# Side-chain swaps in a minibinder against bacterial dTTP/UTP pyrophosphatase

The target is a bacterial dTTP/UTP pyrophosphatase.

Target sequence: MKQHCTVILGSSSPRRKELLQAWGIDCEIMVPVEGEMLDDGDPVATVEAIAKSKMASLQRLENHVYITADTIVHADGRLLGKPSSVEHAREMIAFLSGRRHVVSTAFVVAGVGEVLRTVHTQVWMQEIPGSWINMYLERASFFDKAGGYGIQEHAGVFVEKVEGSLTNVIGLPMLELMQSLEAVGAISF

Starting binder sequence: SYEERVAAAMAEAKRMADSGEVTLEELDEEYDAYYEIGDFDDPGQRDYFNHILILKLLLREKQQ

In silico complex, binder last:
Amino acid sequence: MKQHCTVILGSSSPRRKELLQAWGIDCEIMVPVEGEMLDDGDPVATVEAIAKSKMASLQRLENHVYITADTIVHADGRLLGKPSSVEHAREMIAFLSGRRHVVSTAFVVAGVGEVLRTVHTQVWMQEIPGSWINMYLERASFFDKAGGYGIQEHAGVFVEKVEGSLTNVIGLPMLELMQSLEAVGAISF
Amino acid sequence: SYEERVAAAMAEAKRMADSGEVTLEELDEEYDAYYEIGDFDDPGQRDYFNHILILKLLLREKQQ
Repeated sequence: MKQHCTVILGSSSPRRKELLQAWGIDCEIMVPVEGEMLDDGDPVATVEAIAKSKMASLQRLENHVYITADTIVHADGRLLGKPSSVEHAREMIAFLSGRRHVVSTAFVVAGVGEVLRTVHTQVWMQEIPGSWINMYLERASFFDKAGGYGIQEHAGVFVEKVEGSLTNVIGLPMLELMQSLEAVGAISF
Repeated sequence: SYEERVAAAMAEAKRMADSGEVTLEELDEEYDAYYEIGDFDDPGQRDYFNHILILKLLLREKQQ
């Protein structure tokens, strides 16, 4: 894989940076203006609007490729963003317990051309006893994660099944993202 | 305007690179440190962090 330009990740998520680096994509971080999530909106329209809004907030230099993204967890008509407190995170995880939810990420890749894609992954959670939720919250970093959990940070023990992109659940759907980076000429194989 | 401030920041970064006031090594160190400890919910800290990146990118281009 060859990288042909500087890639700017418009996200402060360490997980998104790590995913890019693991695939050999060197990137620099520019922090976007964060969008506001509404609890009762259409999940696809919401996540796409926020990813686009983040891109619009970035200062762009020529010959650079920019990536923005937004991730939302949703189940049974409820949208779950980042928790506002420990108590909020506990309630979110309790809500997801024993339930199927969808992780939806929209990303924008902008360079000479622009690509918007939205990727969905289904996740089935085991029944999680309340004492185990408390134990997880004592050990994990969760404030920066939609739904209050990180599958790669101990919450993987609670997952029964994943259908679709696992990297999407971590923070970025890497197959679709690399296809888009190739399409705009940022990388080649 | 924002565009005017951005253009002024870019011109200043070029002058700083020409003068030797700031090196890429110093900017890399500041960028990495700020990434670890900055409060990016604060617009001032976010804008400062992004300004460091812009300076780094402009200096890299001049050194090519």

All structures here are predicted, and every binding outcome is calculated from their interfaces rather than measured.

## 1. Y31Q + N50D + L57F + E61Q

This variant is predicted to bind far worse than the starting design. In the starting binder, Tyr31 and Asn50 hydrogen-bond to the backbone of target Ile29 and Val31, respectively. Binder Leu57 rests against target Leu61 and His64, while binder Glu61 only grazes His64.

The variant has no reliable placement on the target. Aspartate lacks the donor group of asparagine and might disrupt a backbone bond, but no single swap can be blamed. The starting sequence remains the working design.

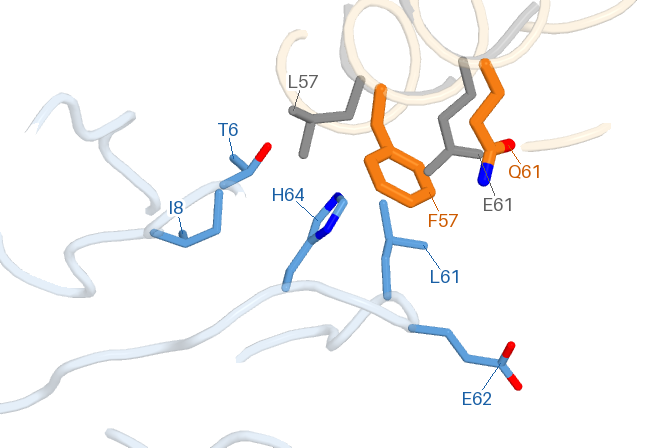
L57F and E61Q near target Leu61, Glu62 and His64, overlaid on the earlier pose, with old side chains gray, new ones orange and target residues blue. Here and below, any dashes link polar atoms that lie close in one sampled model; only those that persist from model to model count as bonds in the text.

## 2. R60W

The calculation strongly disfavors R60W. Binder Arg60, on the third helix, forms a salt bridge with target Glu28, and with tryptophan there the binding mode becomes uncertain. A bulky neutral ring cannot replace the charge pairing, which probably contributes to the loss. Arg60 stays.

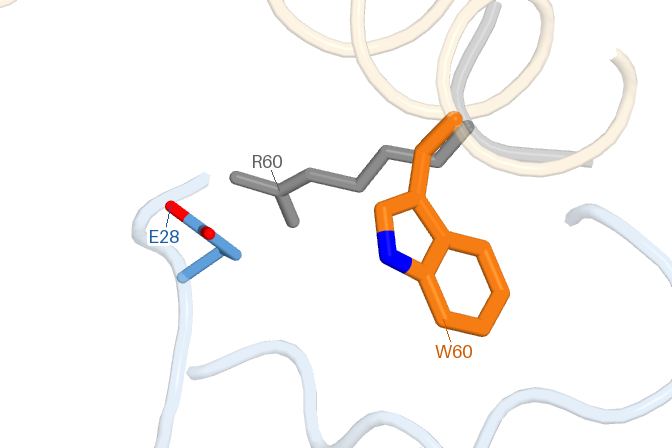
R60W beside target Glu28, overlaid on the earlier pose.

## 3. V6Y + Q45F

Together these swaps are predicted to stabilize the complex. On the binder's first helix, Val6 lies against target Gln59, whereas Tyr6 lightly brushes the target loop at Gln59, Arg60 and Leu61. Binder position 45 has no persistent target contact as either glutamine or phenylalanine.

Elsewhere, binder Phe40 gains contact with target Ser12. A small adjustment in fit may be responsible, although neither swap can be credited alone. Both enter the working design.

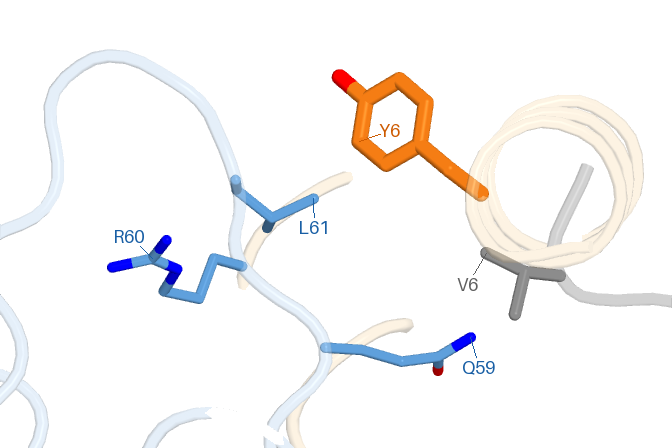
V6Y beside target Gln59, Arg60 and Leu61.

## 4. Y35I

Y35I is predicted to be highly damaging. Tyr35, on the binder's second helix, leans on target Ile29, and the isoleucine variant cannot be positioned with confidence. Isoleucine is hydrophobic too, so the result suggests that the reach or flat shape of the ring matters here. Tyr35 is retained.

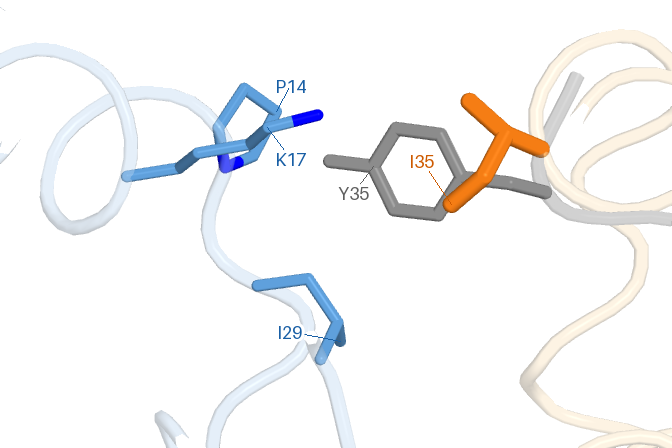
Y35I near target Pro14, Lys17 and Ile29, overlaid on the earlier pose.

## 5. D28E

The calculation finds D28E tolerated, with essentially no change. Neither aspartate nor glutamate at this position on the binder's second helix touches the target consistently, and the charge is conserved. Binder Asn50 loses its packing against target Val31, and binder Leu53 its contact with target Ile8, at no evident cost. The swap is not adopted.

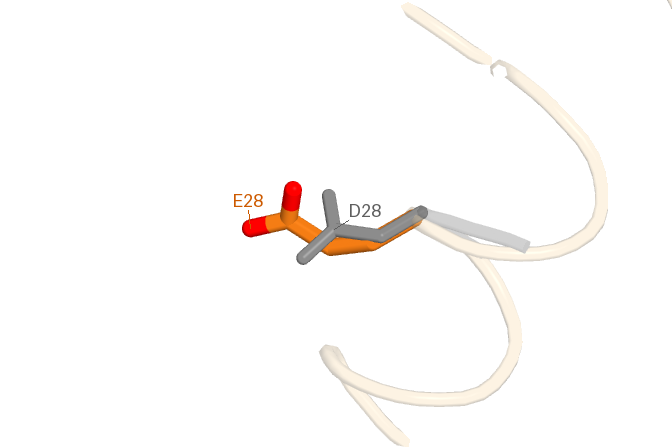
D28E, with no target residue close enough to be drawn.

## 6. R5Q + K56F

This pair scores far below the working design. Binder Arg5 has no lasting target contact, but Lys56, on the third helix, forms a salt bridge with target Glu28. The variant yields no dependable model of the complex. Removing the positive charge at 56 is the likelier cause, though an indirect effect of R5Q cannot be excluded. Neither swap is kept.

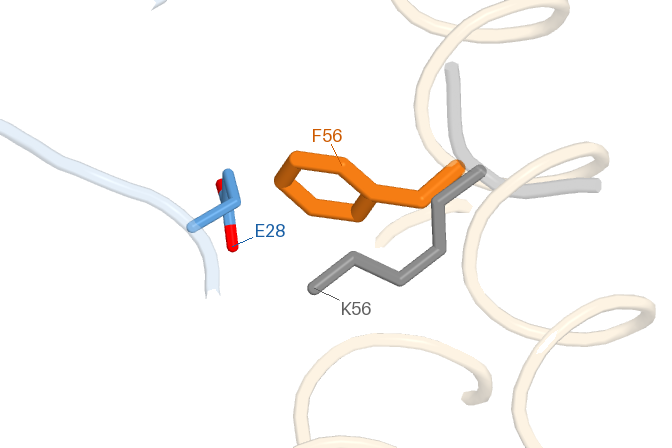
K56F beside target Glu28, overlaid on the earlier pose.

## 7. L53N

With L53N, the design is predicted to bind worse. Leu53, in the middle of the binder's third helix, nestles against target Ile8, Glu28 and Met30, all in strands. Asn53 keeps the Met30 contact and hydrogen-bonds to the backbone of target Ile29, but loses Ile8 and Glu28. Binder Glu61 also gains a hydrogen bond to target His64.

The new polar contacts apparently do not repay the lost nonpolar coverage, and Leu53 stays.

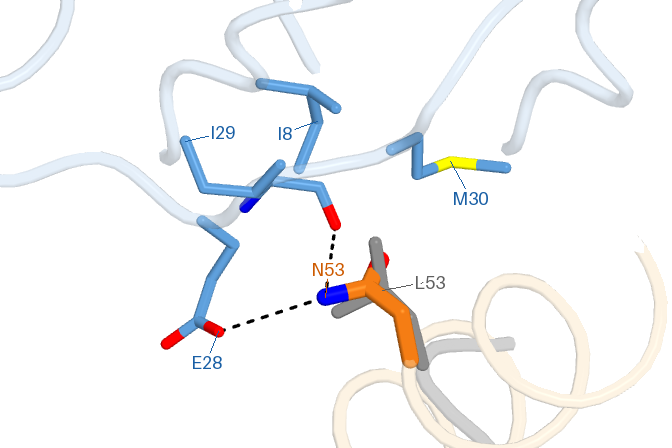
L53N among target Ile8, Glu28, Ile29 and Met30.

## 8. Y31A + N50S + L57V + R60Q

These swaps are predicted to destabilize the complex severely. In the working design, binder Tyr31 and Asn50 bond to the target backbone, Leu57 contacts target Ile8, Leu61 and His64, and Arg60 pairs with target Glu28.

Every replacement is smaller, and no trustworthy binding geometry emerges. Several interactions are plausibly weakened at once, but their shares cannot be separated. The working design is unchanged.

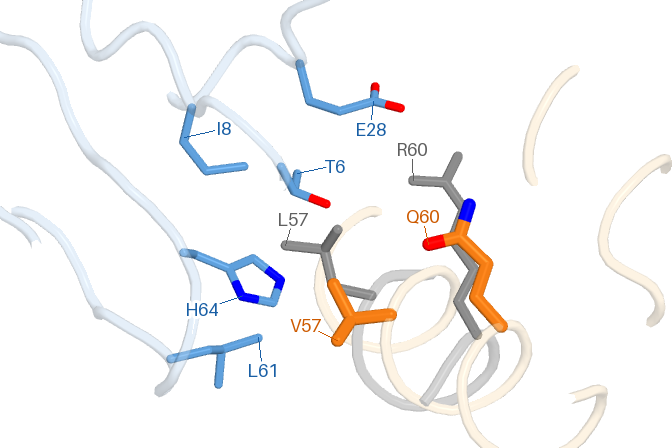
L57V and R60Q near target Ile8, Glu28, Leu61 and His64, overlaid on the earlier pose.

## 9. Y31K

Y31K scores about level with the working design. Like tyrosine, lysine at binder position 31 hydrogen-bonds to the backbone of target Ile29. Binder Lys56 additionally settles against target Glu28, and binder Arg60 gains a hydrogen bond to target Thr6, without a net benefit.

The position therefore seems to need a long hydrogen-bond donor more than an aromatic ring. The glutamine and alanine of variants 1 and 8 have less reach, though both came with other swaps. Tyr31 is kept.

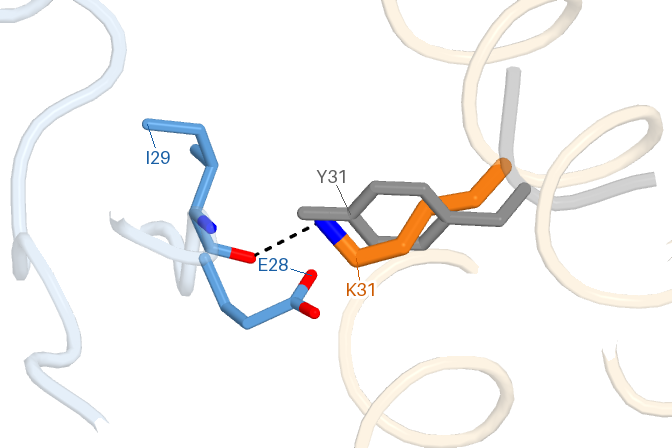
Y31K beside target Glu28 and Ile29.

## 10. M16K + D28E + I54V + L57R

The calculation favors this combination. Binder Leu57 makes only packing contacts, with target Ile8, Leu61 and His64. Arg57 gives up Ile8 but lies along Thr6 and Leu61, hydrogen-bonds to Thr6 and His64, and forms a salt bridge with target Glu28. Binder Arg60 loses its own bridge to that glutamate.

Shortening binder Ile54 to valine preserves contact with target Gln59 but loses Met30. Binder position 16 remains out of steady contact, and the new binder Glu28 comes close to target Glu28, a potentially repulsive pairing.

Arginine, with a nonpolar stem and a charged tip, seems well suited to this mixed surface and may drive the gain, but it is not tested alone. All four swaps are carried forward.

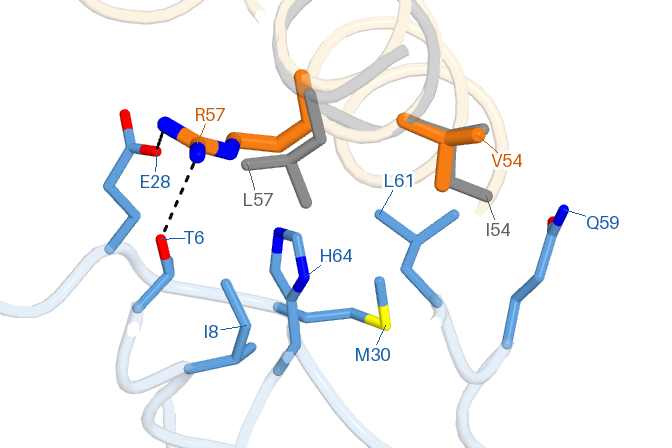
L57R and I54V with target Thr6, Ile8, Glu28, Met30, Gln59, Leu61 and His64.

## 11. A13L

A13L is predicted to be advantageous. Neither alanine nor leucine at this position on the binder's first helix makes sustained contact with the target, so the contacts do not explain the gain. The larger side chain might improve packing within the binder. Leu13 joins the working design.

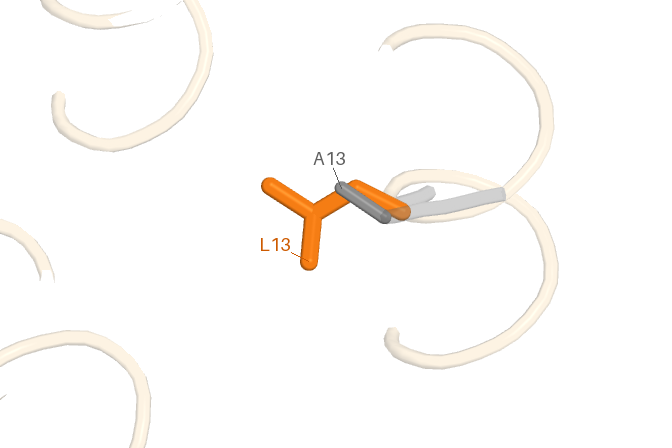
A13L, with no target residue near enough to be shown.

## 12. R46K + F49Y + L53P + K56R

This variant is strongly disfavored by the calculation. The conservative swaps preserve their contacts: binder Lys46 still meets target Val31 and adds a hydrogen bond to the backbone of Pro32, Tyr49 still covers Ile29 and Val31, and Arg56 still pairs with Glu28. Binder Pro53, however, retains Met30 while losing Ile8 and Glu28.

Among the changes nearby, binder Val54 shifts from target Gln59 to Leu61, and binder Arg57 loses its hydrogen bond to target Thr6. Proline tends to distort helices and is the leading suspect, although its effect is not isolated. None of the swaps is retained.

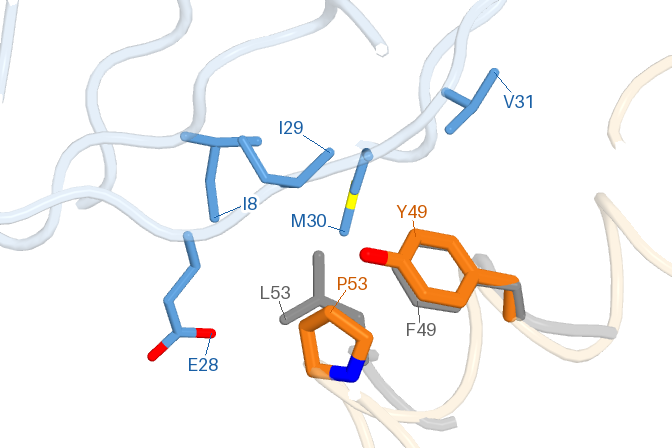
L53P and F49Y facing target Ile8, Glu28, Ile29, Met30 and Val31.

## 13. N50A + K56G

Predicted binding is much worse with this pair. Binder Asn50 touches target Met30 and bonds to the backbone of Val31, while binder Lys56 pairs with target Glu28. The variant's position on the target is left unresolved.

Alanine and glycine cannot supply these polar side-chain interactions, and glycine may also loosen the helix. Either swap could account for the decline, and both are discarded.

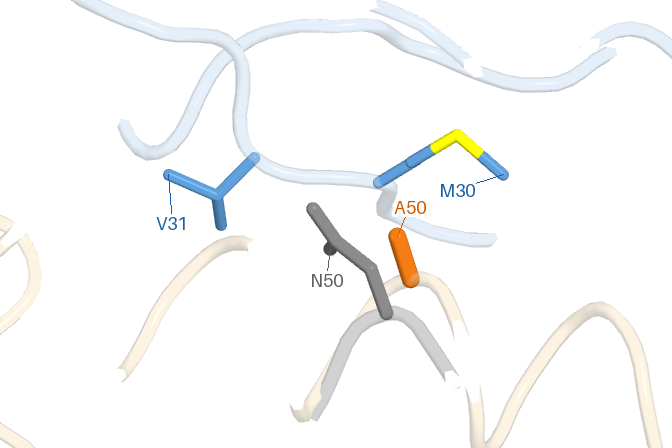
N50A beside target Met30 and Val31, overlaid on the earlier pose.

## 14. L53R + K56Y

The variant falls far below the working design in the calculation. Binder Arg53 forms a salt bridge with target Glu28 but gives up leucine's contacts with Ile8 and Met30. Binder Tyr56 loses lysine's salt bridge and has no regular target contact. Binder Arg57 also loses its bond to target Thr6, while Arg46 gains contact with target Val33.

Moving the positive charge from 56 to 53 does not compensate, perhaps because it sacrifices hydrophobic packing. The working design stands.

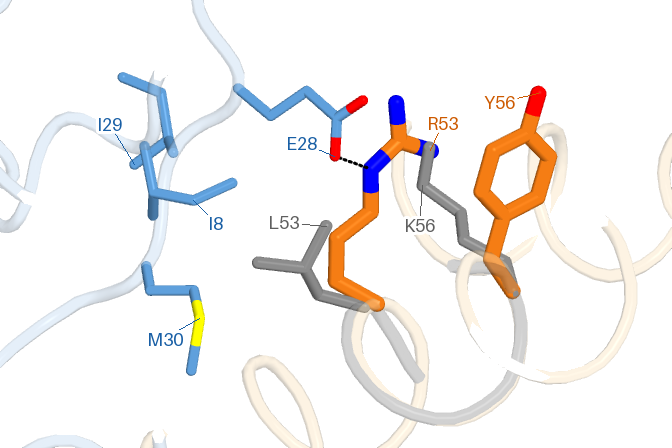
L53R and K56Y near target Ile8, Glu28, Ile29 and Met30.

## 15. L53V

L53V is predicted to destabilize the complex. Binder Val53 still touches target Met30 but no longer reaches Ile8 or Glu28, and a new contact between binder Arg46 and target Val33 does not offset this. Every replacement tried at 53 loses Ile8, which suggests that leucine's length matters along with its nonpolar character. Leu53 is retained.

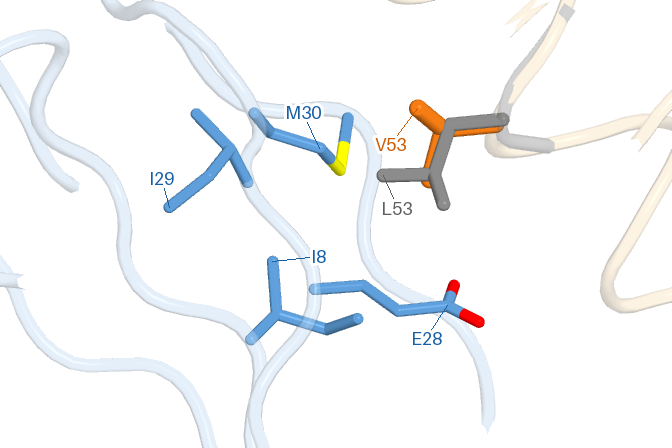
L53V facing target Ile8, Glu28, Ile29 and Met30.

## The final design and what the target favors

The best design is variant 11, which carries V6Y + A13L + M16K + D28E + Q45F + I54V + L57R. It is predicted to bind far better than the starting design, and its interface is modelled with confidence.

Final binder sequence: SYEERYAAAMAELKRKADSGEVTLEELEEEYDAYYEIGDFDDPGFRDYFNHILVLKRLLREKQQ

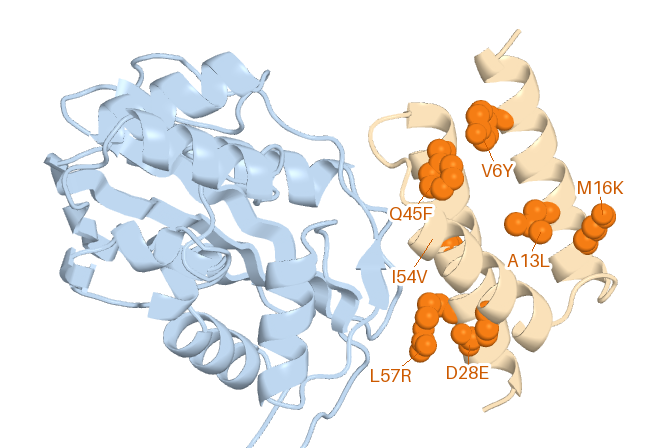
The final complex, with the target pale blue, the binder pale orange and side chains that differ from the start shown as orange spheres.

The predictions favor hydrophobic coverage of the target around Ile8, Ile29, Met30 and Val31. Leucine suits binder position 53, and tyrosine is preferred over isoleucine at 35. Binder Phe40, Arg46 and Phe49 also cover this region, though none is varied alone. The target backbone at Ile29 and Val31 offers hydrogen bonds, met by tyrosine or lysine at binder position 31 and asparagine at 50.

Target Glu28 appears to call for positive charge, supplied by binder Lys56 and Arg60 at the start and by Lys56 and Arg57 at the end. Arg57 also bonds to target Thr6 and His64, while binder Val54 and Leu58 contact target Gln59 and Leu61. Without a steady target contact, leucine is favored over alanine at binder position 13.

The calculations argue against shorter or polar side chains at binder position 53, isoleucine at 35 and tryptophan at 60. Less certainly, because the evidence comes from combined swaps, they discourage proline in the third helix, replacing Asn50 and removing the charge at 56.